The binder, an antibody Fv, covers one compact patch of its target: the end of a helix, the loop that follows it, and the acidic tail that closes the chain. The target is the large ribosomal subunit protein uL23 from Phycisphaeraceae, a component of the ribosome.

Target sequence: MLDATQIIKRPIITEKTTWEAGSRNRYAFEIHKDATKPQVAASIAKLYGVRVESVATMNRKGEAKRNRYGTTTTPTVKRAIVQLHAEDSIDLY

Starting design, VH and VL: VH: EVQLVESGGGLVQPKGSLKLSCAASGFIFSAFKMNWVRQAPGKGLEWVARIRTKSHSYVTYYADSVKDRFTISRDDSQSMLYLQMNNLKTEDTAMYYCVRNKFAYWGQGTSVTVSS VL: DIQMTQSPASLSASVGETVTITCRASGNIGKELAWFQQKQGKSPQLLVYNANKLADGVPSRFSGSGSGTQYSLKINSLQPEDFGSYYCQHDDSSSVTFGGGTKLEIK

Here is the predicted structure of the unmutated complex.
């Protein structure tokens, strides 16, 4: 059974995600590959002490890499977009 | 269960100093902007100061009435917010509240009285 | 800097009445306005954010409205638990301003 720190891996900080955090109260996180939307919502609520309005999840496919001995693929990375209630905001971006 | 608990209030003479503390729990303190708000007896609310997170270089903002006399600071490893108050005046007499940004979560306050 | 002028300063009303409290900003604040309730001896509680959106757990008899420089808080069908003080607030990121407050007394 995964706990909240295993479900939520790290915030994803880019120019776009920073804009969405400031403008839309919407936050991007890298999450466990098997995490579900309800698990993400509960984990964010528990970790940050915030109310979650909605969660969207998506996978980013791994990057193919070539070396002298063949082709490898980096792991698929799962991402969540978390909408918080307007009364709560996170200042990490 | 977000909790904010202020301490360090008391009676102090004019031109004296006092340091207020706020212990935070129930959330990742280091991820939030924090504020101090005060309320003089029988009066309205007055915002005092704000401090941002490490991601924004701990930038601070102050009300004009306390600028250069008060210093807001934080210790993210201990989940503590502070207000150092110097050169205190009788008009600084108030209940001081620790408030998480967006102002949905307030402490119970700590009382400061500046009197001769 | 934005100044917030709140009126009336005090108000008496009976249970069941509807009351309106107003807040005027010295410049356009773009609906970045909140309302707070403070019962005697207690910390303030958020009622309304973004001018017209109710905070969690706030009864629907409360409503906020307004735009530009003029904002109102309306309390329909006043209940005994509604007495206390009310404050409007504008937060522009680098400073925060509260209105002077309205003390609501129930007869």
């Amino acid at each position: 059974m995964l706990d909240a720190t295993q479900i939520i891996k790290r915030p994803i900080i880019t120019e776009k995600t920073t804009w969405e955090a400031g403008s839309r109260n919407r936050y991007a996180f890298e999450i466990h590959k098997d995490a579900t939307k309800p698990q993400v919502a509960a984990s964010i609520a528990k970790l940050y002490g915030v109310r979650v309005e909605s969660v969207a999840t998506m996978n980013r496919k791994g990057e193919a890499k070539r070396n002298r001995y063949g082709t490898t693929t980096t792991p698929t990375v799962k991402r969540a977009i978390v909408q918080l209630h307007a009364e709560d905001s996170i200042d990490l971006y | 269960e977000v909790q904010l608990v202020e301490s360090g209030g008391g009676l102090v003479q004019p031109k004296g100093s006092l340091k207020l503390s706020c212990a935070a729990s129930g959330f990742i303190f280091s991820a939030f902007k924090m504020n101090w708000v005060r309320q003089a007896p029988g009066k309205g609310l007055e915002w005092v100061a704000r401090i941002r997170t490490k991601s924004h270089s701990y930038v601070t903002y102050y009300a004009d009435s306390v600028k250069d006399r008060f210093t807001i600071s934080r210790d993210d490893s201990q989940s503590m917010l502070y207000l150092q108050m110097n050169n205190l005046k009788t008009e600084d007499t108030a209940m001081y509240y620790c408030v998480r940004n967006k102002f949905a979560y307030w402490g119970q306050g700590t009382s400061v009285t500046v009197s001769s | 800097d934005i100044q917030m002028t709140q009126s009336p300063a005090s108000l008496s009303a009976s249970v069941g009445e509807t009351v309106t409290i107003t807040c005027r900003a010295s410049g356009n604040i773009g609906k970045e306005l909140a309302w707070f309730q403070q019962k005697q001896g207690k910390s303030p509680q958020l009622l309304v954010y973004n001018a017209n959106k109710l905070a969690d757990g706030v009864p629907s008899r409360f409503s906020g409205s307004g735009s530009g420089t003029q904002y109102s808080l309306k309390i329909n069908s006043l209940q005994p638990e509604d007495f206390g003080s009310y404050y409007c607030q504008h937060d522009d990121s680098s400073s925060v301003t509260f209105g002077g407050g309205t003390k609501l007394e129930i007869k």

On the target, the helix end supplies K46, L47 and Y48, and the loop after it G49, V50 and R51. The tail runs from A86 to Y93 and carries three acids, E87, D88 and D91, alongside the greasy I90 and L92. In the starting model VH does most of the work. Its first two CDR loops lie against Y48 and the tail around D91, while R100 and K102 in CDR-H3 face the acids. VL adds a smaller contact near A86, E87 and R51. Residues are numbered sequentially along each chain, so they may not match standard antibody numbering.

Everything below, structures and rankings alike, was computed rather than measured, so whether any of these designs really binds is unknown. Each step edited the running best, meaning the best design so far.

## Step 1: VH F32M

F32 sits in CDR-H1, where its aromatic ring packed against Y48, V50, S89 and I90 of the target. The edit replaced it with methionine, which is also hydrophobic but has no ring.

The edited design ranked higher and became the running best. M32 kept only the packing on Y48, while elsewhere K102 gained a hydrogen bond to the backbone of A86 and H56 packed on D91. Methionine's flexibility may suit this spot, though the contacts at position 32 alone would not have suggested a gain.

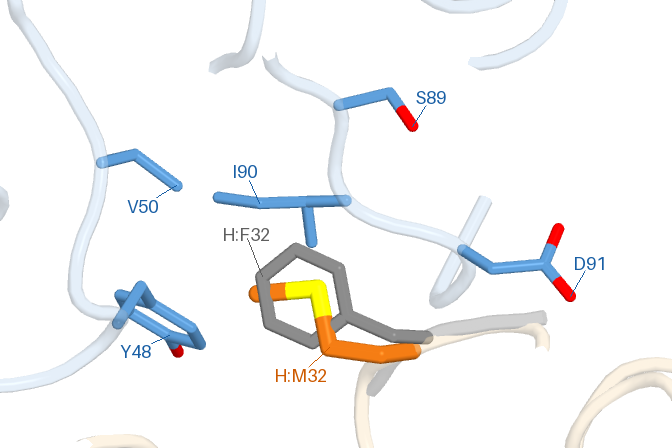
Close-up of VH F32M, with the old side chain in gray, the new one in orange and target residues Y48, V50, S89, I90 and D91 in blue. These views use one predicted model apiece and draw its polar contacts as dashes; the text counts only contacts that most of the models share.

## Step 2: VH T53H

T53, in CDR-H2, was tied closely to D91: its side chain hydrogen-bonded to that residue's side chain and backbone, and its own backbone made a further hydrogen bond. The edit brought in histidine, a larger side chain with a polar ring.

The result ranked far lower, and the running best stayed as it was. H53 kept the backbone hydrogen bond and packed on D91 and L92, but the threonine side chain's hydrogen bonds were gone, as was the packing of S55 on L92. The larger ring may simply be hard to accommodate here.

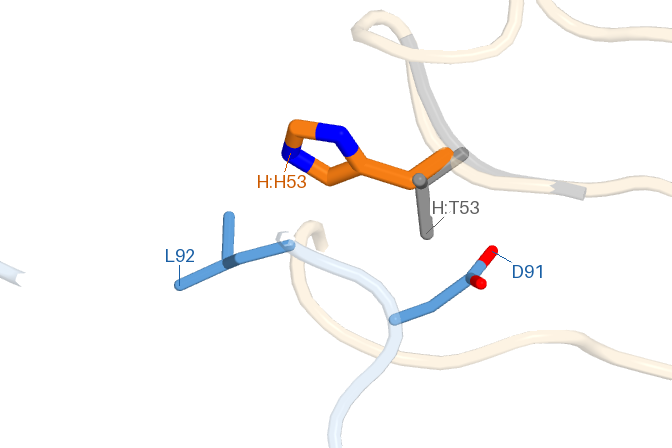
Close-up of VH T53H with target residues D91 and L92.

## Step 3: VH R52K

R52, also in CDR-H2, formed a salt bridge with D91. Lysine in its place keeps the positive charge but loses arginine's broad, flat end group.

This was a much poorer predicted binder and was not carried forward. The model gave no reliable placement for K52, so its contacts cannot be read. Since the charge was conserved, the likely inference is that charge alone does not replace what arginine offers.

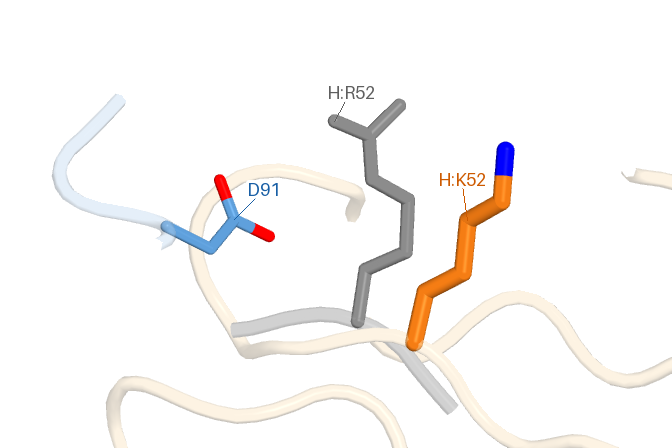
Close-up of VH R52K with target residue D91.

## Step 4: VH S55W

S55 is a small CDR-H2 residue that packed on L92 and hydrogen-bonded to its backbone. The edit put tryptophan, the largest side chain, in that place.

The design ranked lower, a plain loss rather than a large one, and was set aside. W55 still hydrogen-bonded to the backbone of L92 and spread its packing over I13, L92 and Y93, while K102 lost its packing on D88. Fitting so much bulk probably cost more than the added surface returned.

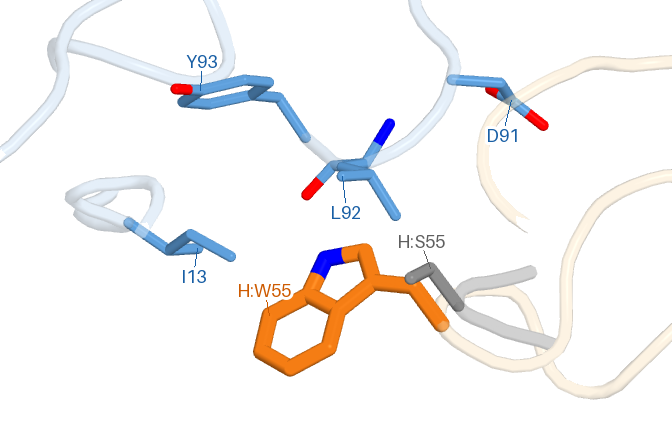
Close-up of VH S55W with target residues I13, D91, L92 and Y93.

## Step 5: VH S30D

S30 lies in CDR-H1 at the edge of the interface, with only a marginal approach to L92. The edit to aspartate added a negative charge there.

It ranked far lower, leaving the running best unchanged. D30 came no closer to L92 than serine had, but F27 lost its packing on Y48 and R100 its hydrogen bond to the backbone of Y48. A negative charge near an acidic tail may be unwelcome, yet the direct contacts do not explain so large a drop.

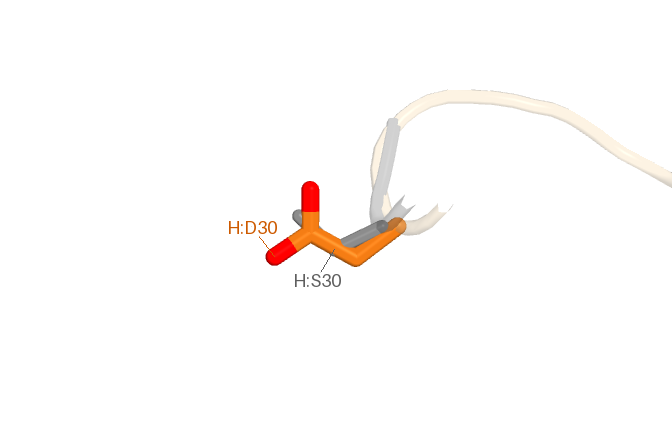
Close-up of VH S30D, where no target residue is close enough to be drawn.

## Step 6: VH M32N

M32, the residue brought in at the first step, packed on Y48. Asparagine is shorter and polar.

The edited design was a far poorer predicted binder, so methionine stayed. No dependable position emerged for N32. A polar side chain is a likely mismatch for a spot that had been filled by hydrophobic contact with Y48.

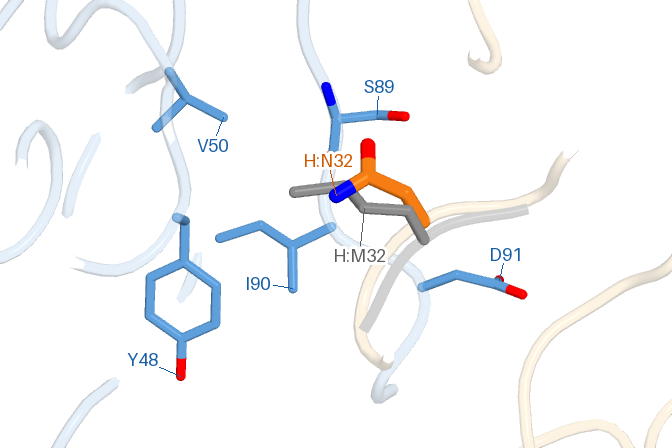
Close-up of VH M32N, laid onto the earlier design's pose, with target residues Y48, V50, S89, I90 and D91.

## Step 7: VH H56Y

H56 in CDR-H2 reached the very end of the target, with a hydrogen bond to D91, packing on D91 and a hydrogen bond to the backbone of Y93. The edit swapped in tyrosine, which is aromatic too but larger.

It ranked far lower and was dropped. Y56 kept the packing on D91 and the bond to the backbone of Y93, and it added packing on Y93; what it gave up was the hydrogen bond to D91. Those contacts do not account for the size of the fall.

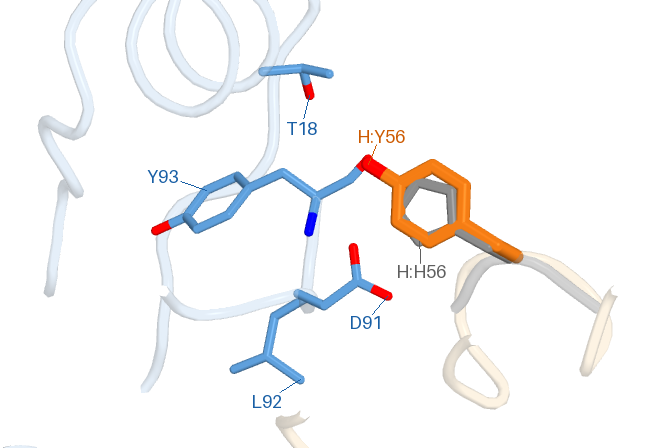
Close-up of VH H56Y with target residues T18, D91, L92 and Y93.

## Step 8: VH F27V and R100S

Two edits came together. F27 in CDR-H1 packed on Y48. R100 in CDR-H3 made a salt bridge with D88 and hydrogen-bonded to the backbone of Y48 and G49. Valine trims the first to a small hydrophobic group, and serine strips the second of its charge and length.

The pair ranked far lower, and neither edit was kept. Neither new side chain could be placed with confidence. Losing the positive charge opposite D88 is a plausible cause, but the two edits cannot be separated.

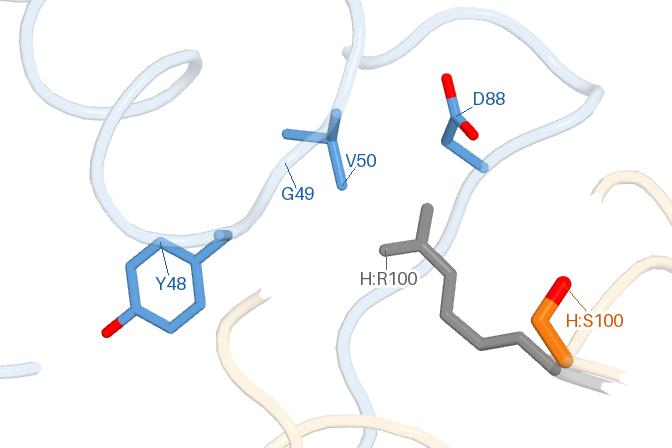
Close-up of VH R100S, laid onto the earlier design's pose, with target residues Y48, G49, V50 and D88.

## Step 9: VH Y105H

Y105, near the end of CDR-H3, only skirted G49, R51 and D88. Histidine is smaller and can carry a positive charge.

The design ranked higher and became the new running best, now with M32 and H105. The direct contacts stayed slight, close to G49 and D88, and K102 lost its hydrogen bond to the backbone of A86. A side chain that can be positively charged may be more at ease beside D88.

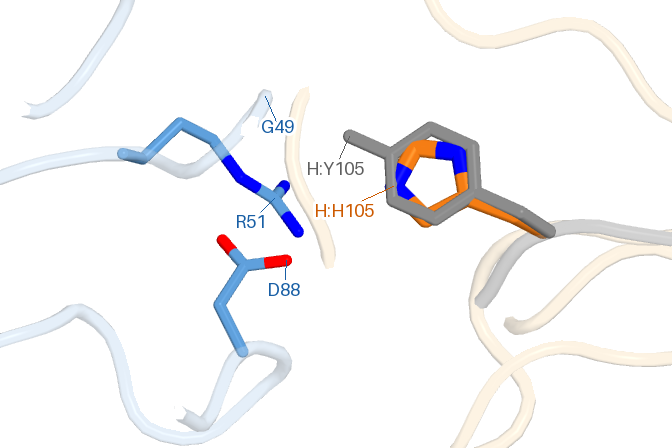
Close-up of VH Y105H with target residues G49, R51 and D88.

## Step 10: VL Y49W and D56Y

Both edits fell on VL. Y49, a framework residue, packed on H85, A86 and E87. D56 in CDR-L2 packed on R51 and formed a salt bridge with it, while sitting close to E87, which has the same charge. Tryptophan went in at 49 and tyrosine at 56.

The ranking was essentially unchanged, and the running best was retained. W49 packed only on A86. Y56 packed on R51 and made a backbone hydrogen bond to E87. H105 gained a hydrogen bond to D88, but N101 lost one to S89, and K102 lost its packing on E87 and D88. Losing the salt bridge may have been offset by easing the repulsion from E87.

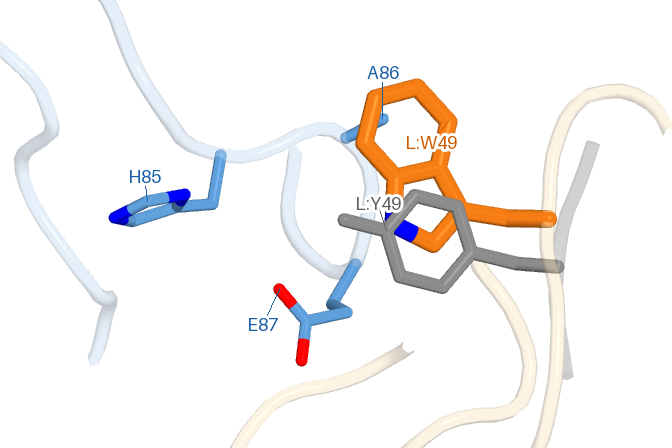
Close-up of VL Y49W with target residues H85, A86 and E87.

## Step 11: VH T53V and VL D56Q

This step paired one edit on each chain. T53 still had its hydrogen bonds to D91, and D56 its salt bridge with R51 and its uneasy closeness to E87. Valine is about threonine's size but cannot hydrogen-bond through its side chain; glutamine is polar and uncharged.

Together they ranked higher, and both were carried forward. V53 merely packed on D91, and Q56 stayed at the margin of R51 and E87. S55 also lost its packing on L92, and H56 its hydrogen bond to D91. The contacts thinned, so they do not explain the gain; removing the negative charge near E87 may have helped, but the edits were not tested apart.

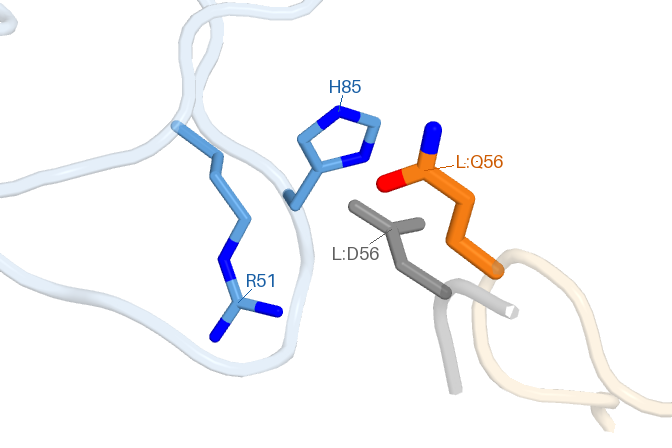
Close-up of VL D56Q, with the old binder laid onto the new pose, and target residues R51 and H85.

## Step 12: VH R100G and K102V

Both edits removed positive charge from CDR-H3. R100 held its salt bridge with D88 and its hydrogen bonds to the backbone of Y48 and G49, and K102 packed on E87, D88 and S89. Glycine and valine took their places.

The double edit was a far poorer predicted binder, and the running best stood. Neither replacement had a trustworthy placement. Taking two positive charges away from an acidic stretch is the likely trouble, with no way to divide the blame.

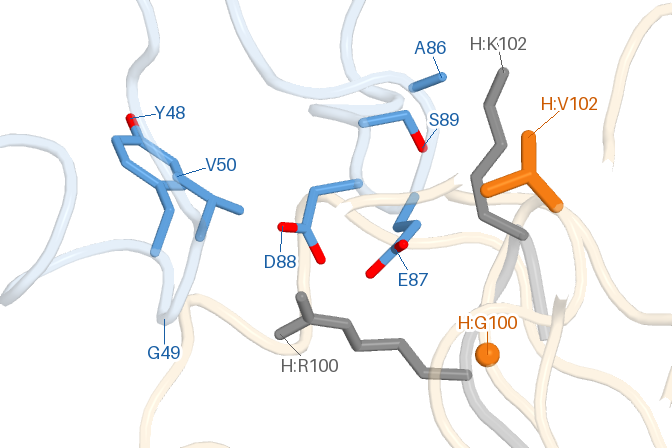
Close-up of VH R100G and K102V, laid onto the earlier design's pose, with target residues Y48, G49, V50, A86, E87, D88 and S89.

## Step 13: VH M32T

By now M32 packed on both Y48 and I90. Threonine is shorter and partly polar.

It ranked far lower, so M32 remained. The model did not settle T32 in a reliable position. As with asparagine, the new side chain probably offers too little hydrophobic reach.

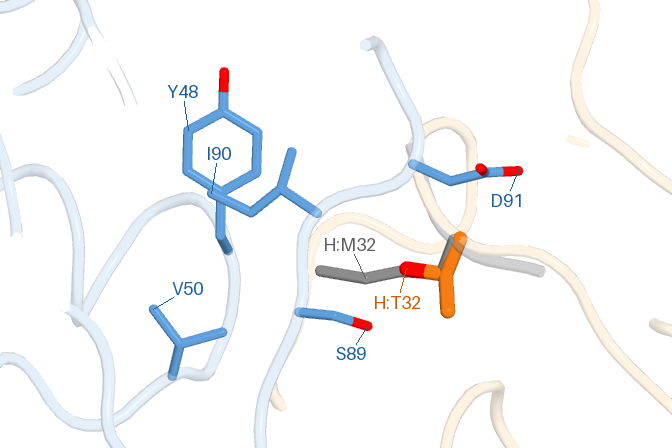
Close-up of VH M32T with target residues Y48, V50, S89, I90 and D91.

## Step 14: VH S30P

S30 was still only marginally near L92. Proline is uncharged but stiffens the backbone.

The edit ranked far lower and was rejected. P30 sat no nearer to L92 than serine had, so the contacts offer no explanation. Since no charge was added, repulsion cannot be the whole story at this position.

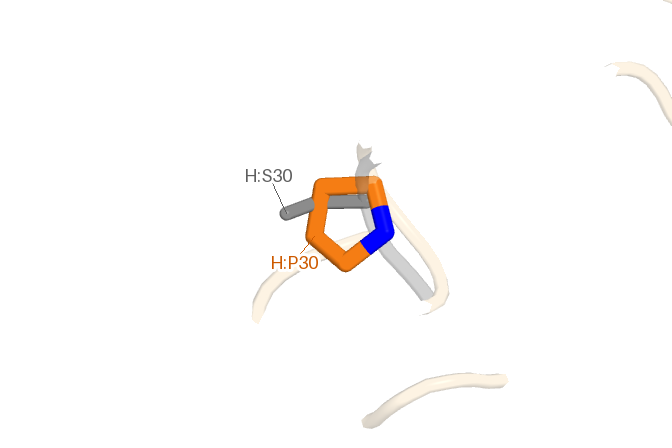
Close-up of VH S30P, where no target residue is close enough to be drawn.

## Step 15: VH V53R

V53 packed on D91. Arginine is much longer and brings a positive charge towards that acid.

The outcome was a far lower rank, and valine stayed. R53 had no reliable placement. An opposite charge nearby was evidently not enough in the prediction, and size is the likelier obstacle, as it may have been for histidine.

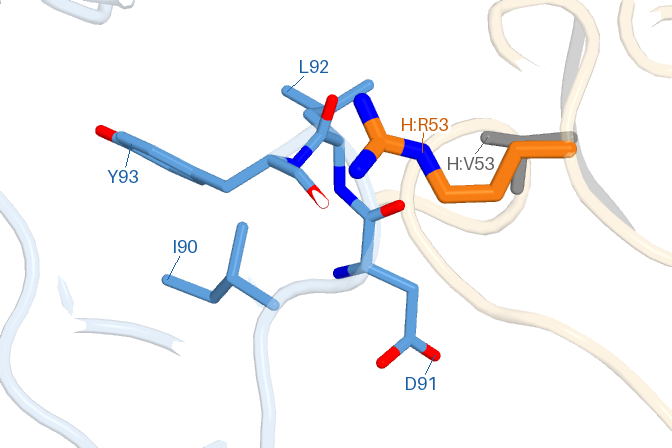
Close-up of VH V53R, laid onto the earlier design's pose, with target residues I90, D91, L92 and Y93.

## Step 16: VH M32T and VL Q56D

Threonine returned at VH 32, where M32 packed on Y48 and I90, this time alongside a change of VL Q56, marginal to R51 and E87, back to aspartate.

The combination ranked far lower and was not kept. D56 regained its salt bridge with R51 and added a hydrogen bond and packing on H85, but again sat near E87. T32 came only marginally near S89 and D91. H56 gained packing on Y93, while V2 lost its packing on G49, F27 its packing on Y48, and R100 its hydrogen bond to the backbone of Y48. M32T had fallen just as heavily alone, so this says little about D56.

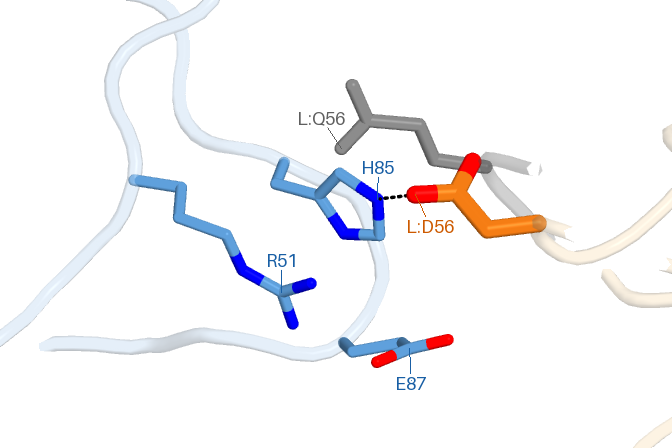
Close-up of VL Q56D with target residues R51, H85 and E87.

## Step 17: VH F27L and R100Q

F27 packed on Y48, and R100 kept its salt bridge with D88 and its hydrogen bonds to the backbone of Y48 and G49. Leucine is hydrophobic without a ring; glutamine is polar without a charge.

The pair ranked far lower, and the running best was left intact. Neither new side chain was placed reliably. The lost charge opposite D88 is again a reasonable suspect, but F27L may share the blame.

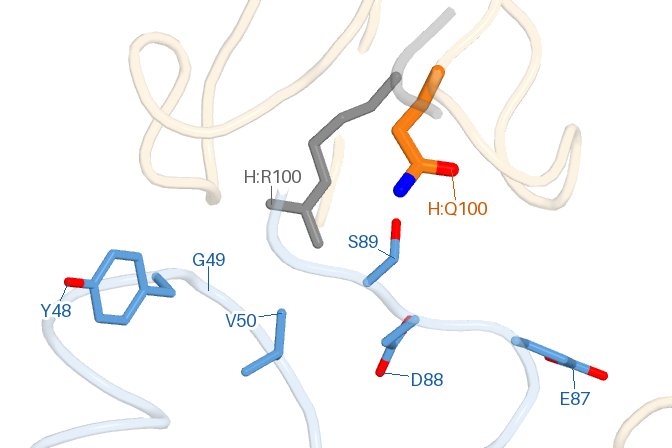
Close-up of VH R100Q with target residues Y48, G49, V50, E87, D88 and S89.

## The final design

The overall best is the design from step 11, with F32M, T53V and Y105H in VH and D56Q in VL. It ranked far higher than the starting design.

Final design, VH and VL: VH: EVQLVESGGGLVQPKGSLKLSCAASGFIFSAMKMNWVRQAPGKGLEWVARIRVKSHSYVTYYADSVKDRFTISRDDSQSMLYLQMNNLKTEDTAMYYCVRNKFAHWGQGTSVTVSS VL: DIQMTQSPASLSASVGETVTITCRASGNIGKELAWFQQKQGKSPQLLVYNANKLAQGVPSRFSGSGSGTQYSLKINSLQPEDFGSYYCQHDDSSSVTFGGGTKLEIK

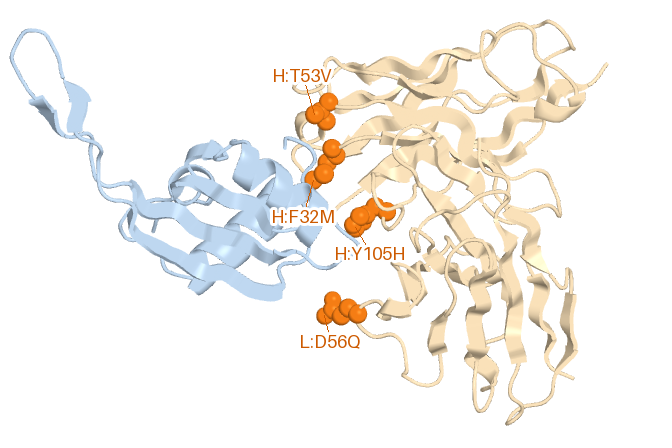
The whole final complex, with the target in pale blue, the binder in pale orange and the side chains that differ from the start as orange spheres.

## What this target wants from a binder

The predictions favor a VH-led interface that sets hydrophobic side chains against Y48 and positive ones against the acidic tail. At VH 32 they favor methionine: phenylalanine ranked lower, and the smaller, more polar asparagine and threonine much lower. R100 faces D88 and K102 lies along E87, D88 and S89, and keeping both positive looks wise. F27 appears worth keeping against Y48, although it and the two charged positions were only ever changed in pairs.

Around D91 and L92, compact side chains fared best. Valine served at 53, where histidine and arginine did badly, and serine at 55 outranked tryptophan. H56 is best left alone, as is R52, where even lysine failed, although the final model no longer shows that arginine's salt bridge. Histidine at 105 suits the neighborhood of D88. S30 tolerated neither aspartate nor proline, for reasons the contacts do not reveal.

VL looks more forgiving. Its salt bridge with R51 seems dispensable, and an uncharged residue at 56 avoids crowding E87, though that edit was never tested alone. The things to avoid are bulk at VH 53 and 55, polar side chains at 32, and the loss of positive charge in CDR-H3.